Engineer: The target is translation initiation factor 2D from Tetraselmis sp. GSL018.

Target sequence: MLPQQLISRGSVRVLKKGNLSPISIQTKKRQGNKKVTCVVGLETFAVDPKQFANRVQRRFACSASYDELEGSKNKNHYEIVIQGDKATQIAHLLMDDYGVPQKFISNADACSRKGK

Starting nanobody: QVQLQESGGGSVQAGGSLTLSCAASGYTRRIAVMGWFRQAPGKENEGVAAITRDGEVTTYADSVKGRFTISRDNAKDTVYLRMNSLKPEDTAIYYCASGIGLSLLSQFYAYWGQGTQVTVSS

Structure prediction before any mutation:
């Protein structure tokens, strides 16, 4: 259940936290010494996975792909797989350009801007 | 703390064009995603278009794709909605809003303007 928000004419108050699922950003090792960054949960904020993957490729000059998660409960839910260790950069993109509050981004070093 | 003010509304014949502007003021560093919404009499508020802070990603309602273009100029703290090929069903009060994600759902928008009327006559 999404949290209630207060809306009034000419101004709207802050969205209230509730049952919103956070965006998960995790760096994982693959075979050999390669790393990937996996992003799930973009749908919580209506961020389109195809557009996001394309944006990531342009912004960071890396490969990115998206795949629908398996199972009927995961219909229209996607995982974004990004080559390399991009967790900090992805968190900054979501916070800075999409306005996602840090509290809705998990497993990311979202307070650091050193990885830019 | 953020104030949004729409302008550019008015009356136009079907097939015509209008460009709406939304000037932001106050604590504008808090602004990321901007969106346009509309409400016709007796209808629910509906999302029309939204744009990321850097202007690189946009989304549109199916009913306006190909006819409307959202853009922004961050140096002026202003977002625009260029509306072409207007139809009578586009008649509504248009609101700009500031929010998160890239959603056409009003629940993701915290700051709202007061609206500007667009009337399209046949």
């Amino acid at each position: 259940m999404l949290p209630q928000q207060l809306i009034s004419r000419g101004s709207v108050r802050v969205l209230k936290k509730g049952n919103l699922s956070p965006i998960s950003i995790q760096t994982k090792k693959r075979q050999g010494n390669k790393k990937v960054t996996c992003v799930v949960g973009l749908e919580t904020f209506a961020v389109d996975p195809k557009q996001f993957a394309n944006r990531v490729q342009r912004r960071f000059a890396c490969s990115a792909s998206y795949d629908e998660l398996e199972g009927s409960k995961n219909k229209n839910h996607y995982e974004i797989v990004i080559q390399g260790d991009k967790a900090t950069q992805i968190a900054h993109l979501l916070m800075d350009d999409y306005g996602v509050p840090q509290k809705f981004i998990s497993n990311a070093d979202a307070c650091s801007r050193k990885g830019k | 703390q953020v104030q949004l003010q729409e302008s550019g509304g008015g009356s136009v014949q079907a097939g015509g064009s209008l460009t709406l502007s939304c000037a932001a003021s106050g604590y504008t560093r808090r602004i990321a995603v901007m969106g346009w919404f509309r409400q016709a009499p007796g209808k629910e508020n509906e999302g029309v278009a939204a744009i990321t802070r850097d202007g690189e990603v946009t989304t549109y309602a199916d009913s306006v794709k190909g006819r409307f273009t959202i853009s922004r100029d961050n140096a002026k703290d202003t977002v625009y909605l260029r509306m072409n090929s207007l139809k009578p069903e586009d008649t509504a009060i248009y609101y700009c809003a500031s929010g998160i994600g890239l959603s056409l759902l009003s629940q993701f928008y915290a700051y709202w303007g007061q609206g500007t009327q667009v009337t399209v006559s046949s």

Analyst: All structures and binding outcomes here are computed predictions, not measurements.

Engineer: With residues numbered sequentially along each chain, what does D54G+G101Y do to the nanobody?

Analyst: Predicted affinity falls sharply, and no reliable binding arrangement emerges. In the parent, D54 in CDR2 forms a salt bridge with target R55, though it also lies against the like-charged target D97. G101 in CDR3 hydrogen-bonds to target Y98, backbone to backbone. A tyrosine may crowd that close approach, but this candidate cannot separate the two mutations.

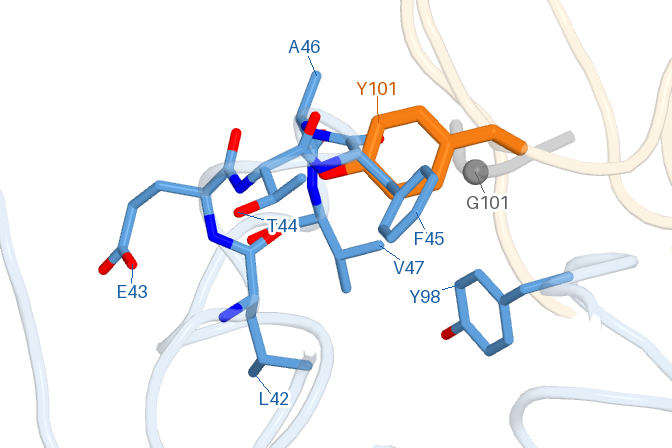
G101Y overlaid on the parent's pose near target F45, V47 and Y98, with the old side chain gray, the new one orange and target residues blue. Only one of the repeated predictions is pictured each time, with dashes for its possible hydrogen bonds; the text follows the consensus of the predictions, so the two can differ.

Engineer: What about Y109R?

Analyst: It is a poorer predicted binder. Y109 in CDR3 has no consistent contact, and arginine only grazes target I7 and S11. Binder V57 loses its packing against target Q51 while other packing appears, so the contacts offer no clear cause.

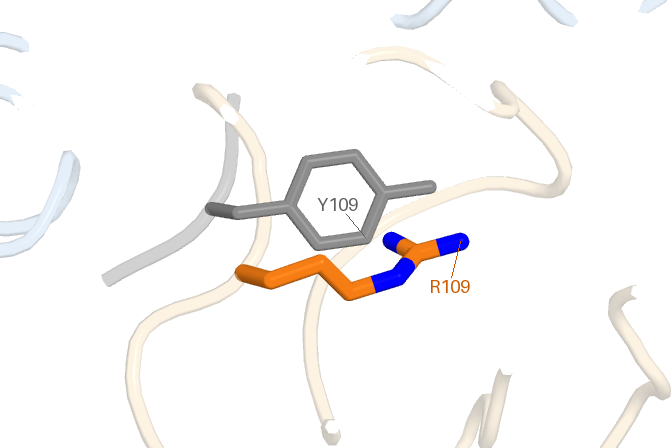
Y109R, with no target residue near enough to be drawn.

Engineer: How does V57D fare?

Analyst: Predicted affinity rises, and this candidate becomes the parent. The CDR2 valine rests against target Q51 and R55. Aspartate keeps that packing, adds salt bridges with target R55 and R58, and hydrogen-bonds to target Y98. A negative side chain of similar size probably suits this arginine-rich patch better than a nonpolar one.

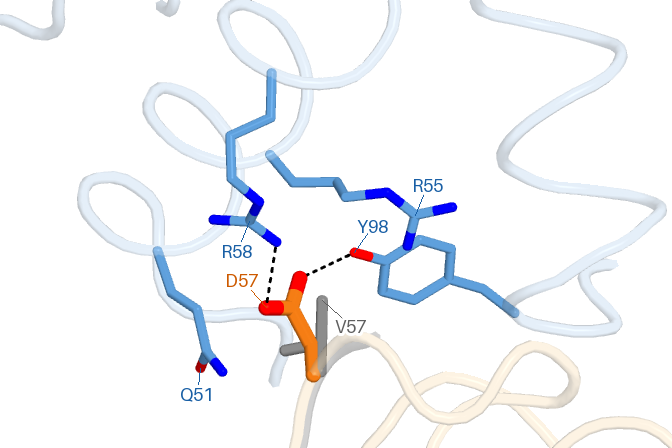
V57D with target Q51, R55, R58 and Y98.

Engineer: And S103G on that parent?

Analyst: Predicted affinity is essentially unchanged, so the mutation is not kept. Serine and glycine alike only brush target F45 and A46 from CDR3. Hydrogen bonds involving backbone appear between binder D54 and target D97, and between binder L102 and target F45, without evident benefit.

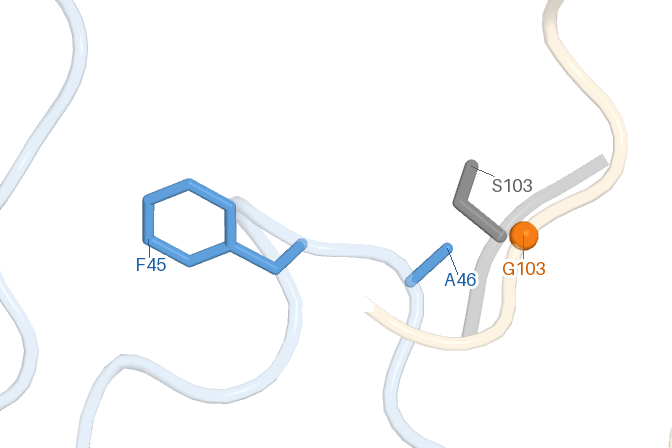
S103G beside target F45 and A46.

Engineer: What happens with R53L+I100D?

Analyst: The candidate is far inferior by the score and cannot be placed on the target with confidence. In the parent, R53 in CDR2 hydrogen-bonds to the backbone at target D96 and D97, while I100 in CDR3 nestles against target L15, F45, G99 and P101. Leucine removes a positive charge beside acidic residues, and aspartate puts a charge on a nonpolar surface. Either could be responsible.

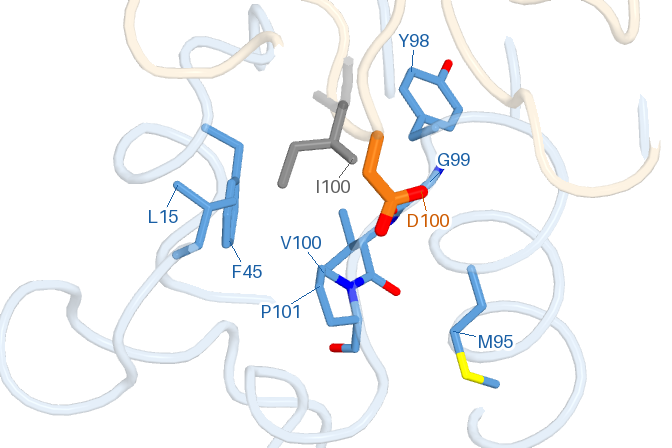
I100D overlaid on the parent's pose among target L15, F45, G99 and P101.

Engineer: What does D54H+A110S do?

Analyst: It gives a better predicted binder, and both mutations join V57D in the parent. Position 54 gives up its salt bridge with target R55, but histidine hydrogen-bonds to target D97, where aspartate had faced a like charge. Binder E56 now forms salt bridges with target R55 and R59, while binder D57 loses its bridge to target R58. In CDR3, position 110 trades faint contact with target S11 and V12 for faint contact with I7. Relief of repulsion in CDR2 is a plausible explanation, though neither mutation appears alone.

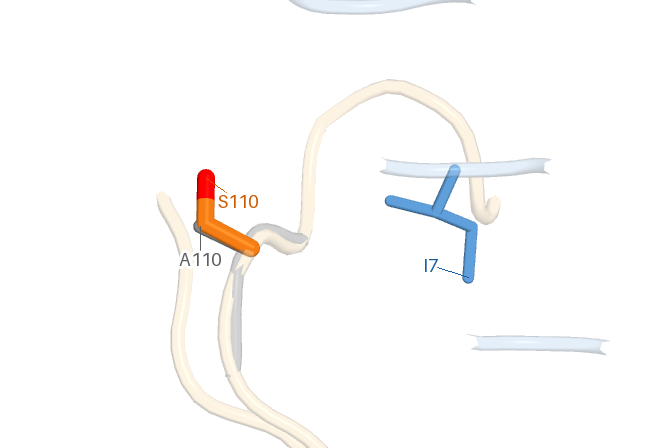
A110S near target I7, with the earlier binder overlaid on the candidate's pose.

Engineer: What about G101Y by itself?

Analyst: Predicted affinity falls steeply, with no dependable complex. This time the loss belongs to position 101 alone. Having no side chain, glycine probably lets the loop come close enough for its backbone hydrogen bond with target Y98.

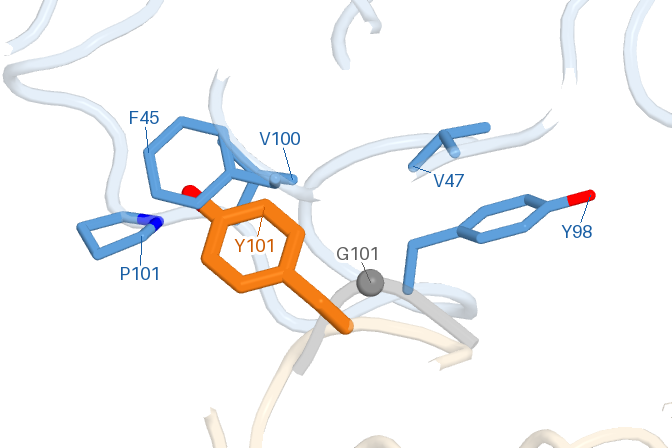
G101Y overlaid on the parent's pose near target F45, V47, Y98 and P101.

Engineer: How does Y109W compare?

Analyst: It is a much poorer predicted binder. The parent's tyrosine just grazes target S11, and tryptophan finds no lasting contact. The nanobody shifts, and its E56 loses the salt bridge with target R59. Y109 may help shape CDR3, but direct contacts do not explain so large a loss.

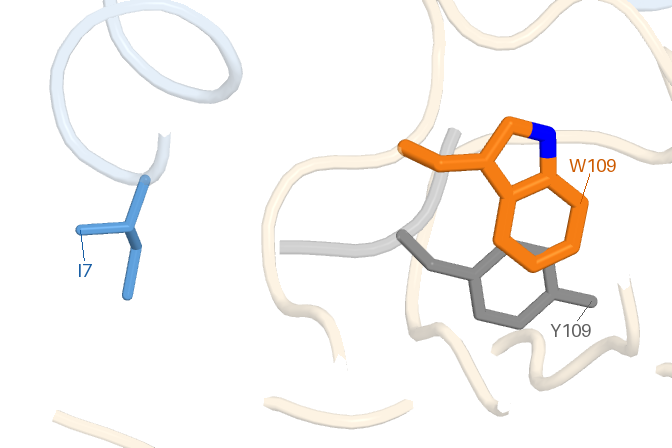
Y109W with target I7.

Engineer: And R53Y+G101N?

Analyst: By the score it is far inferior, and its placement is uncertain. Tyrosine cannot reproduce the salt bridge that R53 makes with target D96 in this parent. Asparagine adds a side chain where the binder's backbone meets target Y98. Both mutations could contribute.

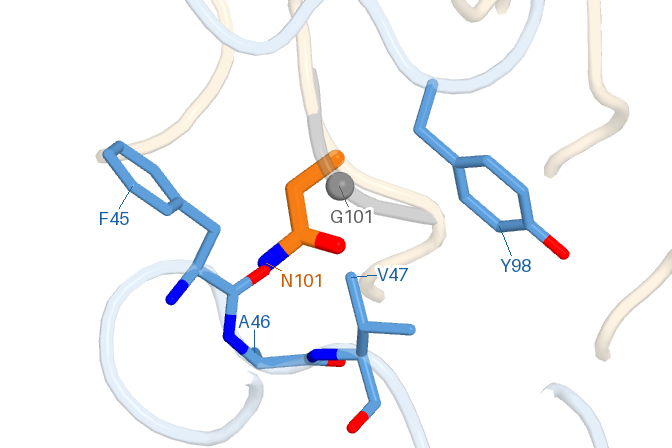
G101N overlaid on the parent's pose beside target F45, A46, V47 and Y98.

Engineer: What comes of E56G+G101V?

Analyst: Predicted affinity falls a long way, leaving no convincing bound structure. Glycine at 56 removes the carboxylate that pairs with target R55 and R59. Branched valine at 101 may obstruct the approach to target Y98, but the two effects cannot be told apart.

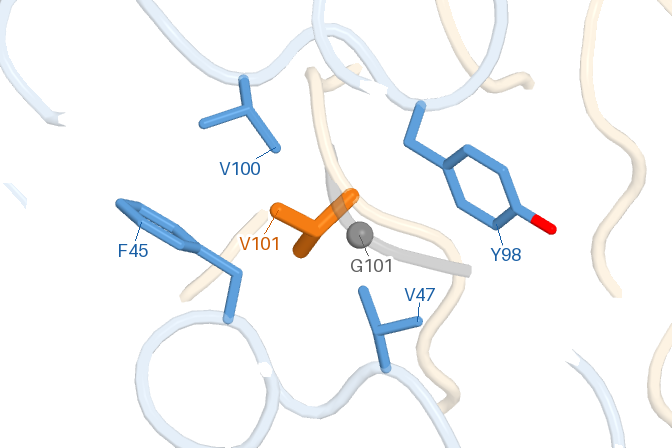
G101V overlaid on the parent's pose near target F45, V47, Y98 and V100.

Engineer: How about H54D+D57S?

Analyst: That is a poorer predicted binder. Aspartate at 54 forms salt bridges with target R55 and R59, but again sits close to the negative target D97. Serine at 57 offers target R55 a hydrogen bond in place of a salt bridge. The nanobody moves, its E56 loses the bridge to target R55, and its R53 loses the hydrogen bond to target D96. The new salt bridges apparently do not repay those costs.

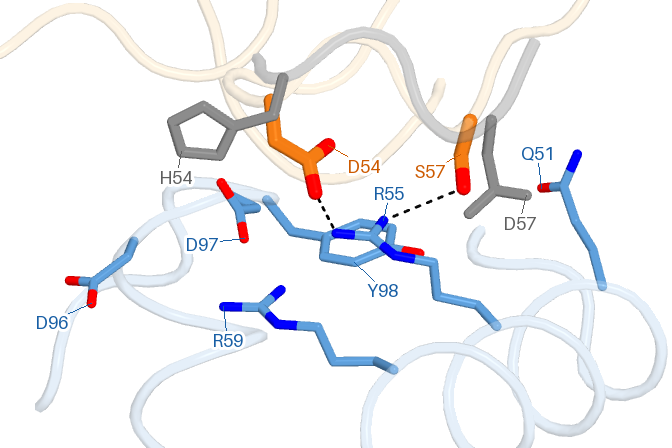
H54D+D57S with target Q51, R55, R59 and D97.

Engineer: What does G101A do?

Analyst: Predicted affinity falls sharply, and no trustworthy pose remains. Even a methyl group seems too much beside the backbone hydrogen bond to target Y98. Either space is very tight or the loop needs backbone angles that favor glycine; both readings fit every replacement at 101.

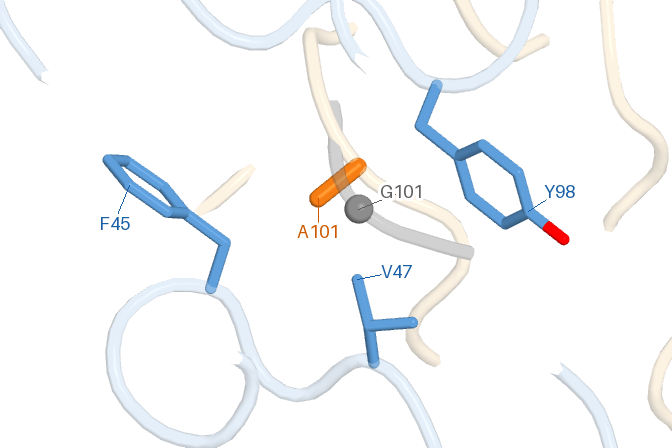
G101A overlaid on the parent's pose with target F45, V47 and Y98.

Engineer: And A32R+H54K?

Analyst: The result is a much poorer predicted binder. A32 in CDR1 lightly touches the target from D96 to G99, whereas arginine presses against D96 and G99. Lysine at 54 lies against target D97 without histidine's hydrogen bond, and the binder shifts. Neither new positive charge gains a salt bridge, which suggests that charge complementarity also needs suitable geometry.

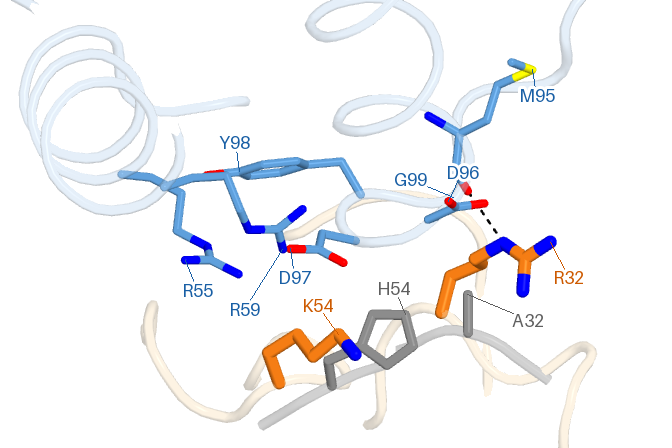
A32R+H54K with target R55, D96, D97 and G99.

Engineer: How does S103P fare?

Analyst: It is far inferior by the score. Serine only skims target A46, while proline packs against both F45 and A46. However, the nanobody repositions, losing the salt bridge from its E56 to target R59 and the backbone hydrogen bond from its T58 to target Q51. Since glycine is tolerated here in an earlier parent, proline's rigid ring is a likelier cause than the missing hydroxyl.

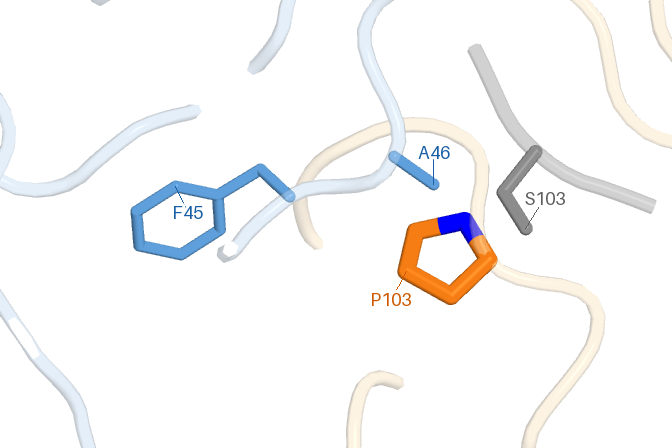
S103P beside target F45 and A46.

Engineer: What about H54Y?

Analyst: Predicted affinity falls. Histidine's hydrogen bond to target D97 gives way to packing on that residue and a hydrogen bond to target D96. The smaller histidine ring may place its polar group better for this site.

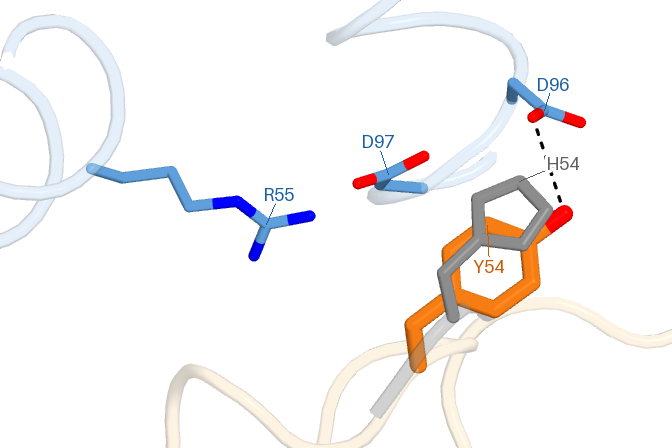
H54Y with target R55, D96 and D97.

Engineer: What happens with E56V+S110R?

Analyst: The candidate is inferior by the score. Valine still rests on target R55 but cannot form glutamate's salt bridges with R55 and R59. Arginine at 110 finds no stable partner, where serine grazed target I7. The pose changes, and CDR2 rearranges its hydrogen bonds around target D97. Lost charge pairing is a reasonable explanation, although S110R may share the blame.

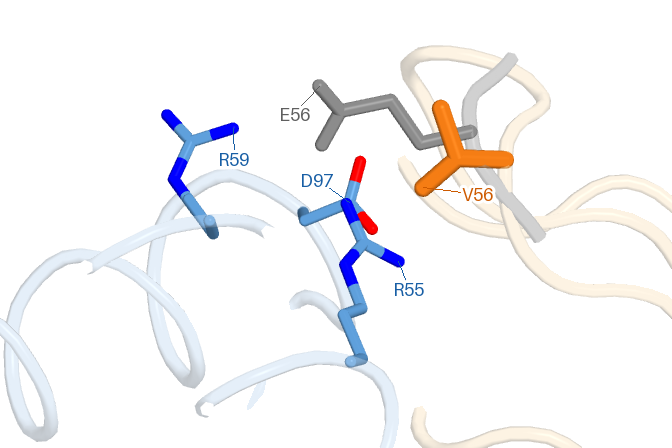
E56V with target R55, R59 and D97.

Engineer: Which design is best overall?

Analyst: The one carrying D54H+V57D+A110S. It is a far better predicted binder than the starting nanobody, with moderate confidence in its modelled interface.

Its sequence is: QVQLQESGGGSVQAGGSLTLSCAASGYTRRIAVMGWFRQAPGKENEGVAAITRHGEDTTYADSVKGRFTISRDNAKDTVYLRMNSLKPEDTAIYYCASGIGLSLLSQFYSYWGQGTQVTVSS

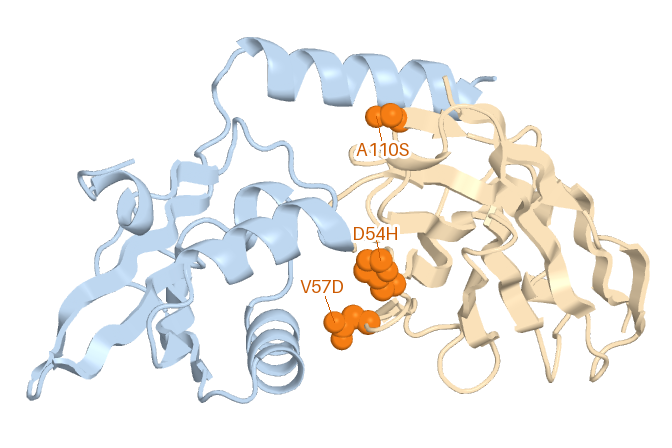
The whole final complex, with the target pale blue, the binder pale orange and the side chains of D54H+V57D+A110S as orange spheres.

Engineer: What does this target want from a binder?

Analyst: The predictions favor a CDR2 matched to neighboring patches of opposite charge. Acidic binder residues E56 and D57 face the target's basic helix around R55 and R59, with D57 supported by a single mutation. Binder R53 and H54 meet the acidic target D96 and D97, and histidine outperforms tyrosine at 54. The backbone of binder T58 holds target Q51.

In CDR3, they favor glycine at 101, backbone-bonded to target Y98, with nonpolar side chains around it. Binder I100 and F108 cover target F45, while binder L102 and CDR1's V33 rest on target Y98, although none of those four is mutated alone. Binder Y109 is worth keeping despite its slight contact.

The predictions argue against any side chain at binder position 101, proline at 103, and arginine or tryptophan at 109. More tentatively, because the evidence comes from paired mutations, they disfavor an acid at 100, long basic side chains at 32 and 54, and removing the charges at 53, 56 or 57.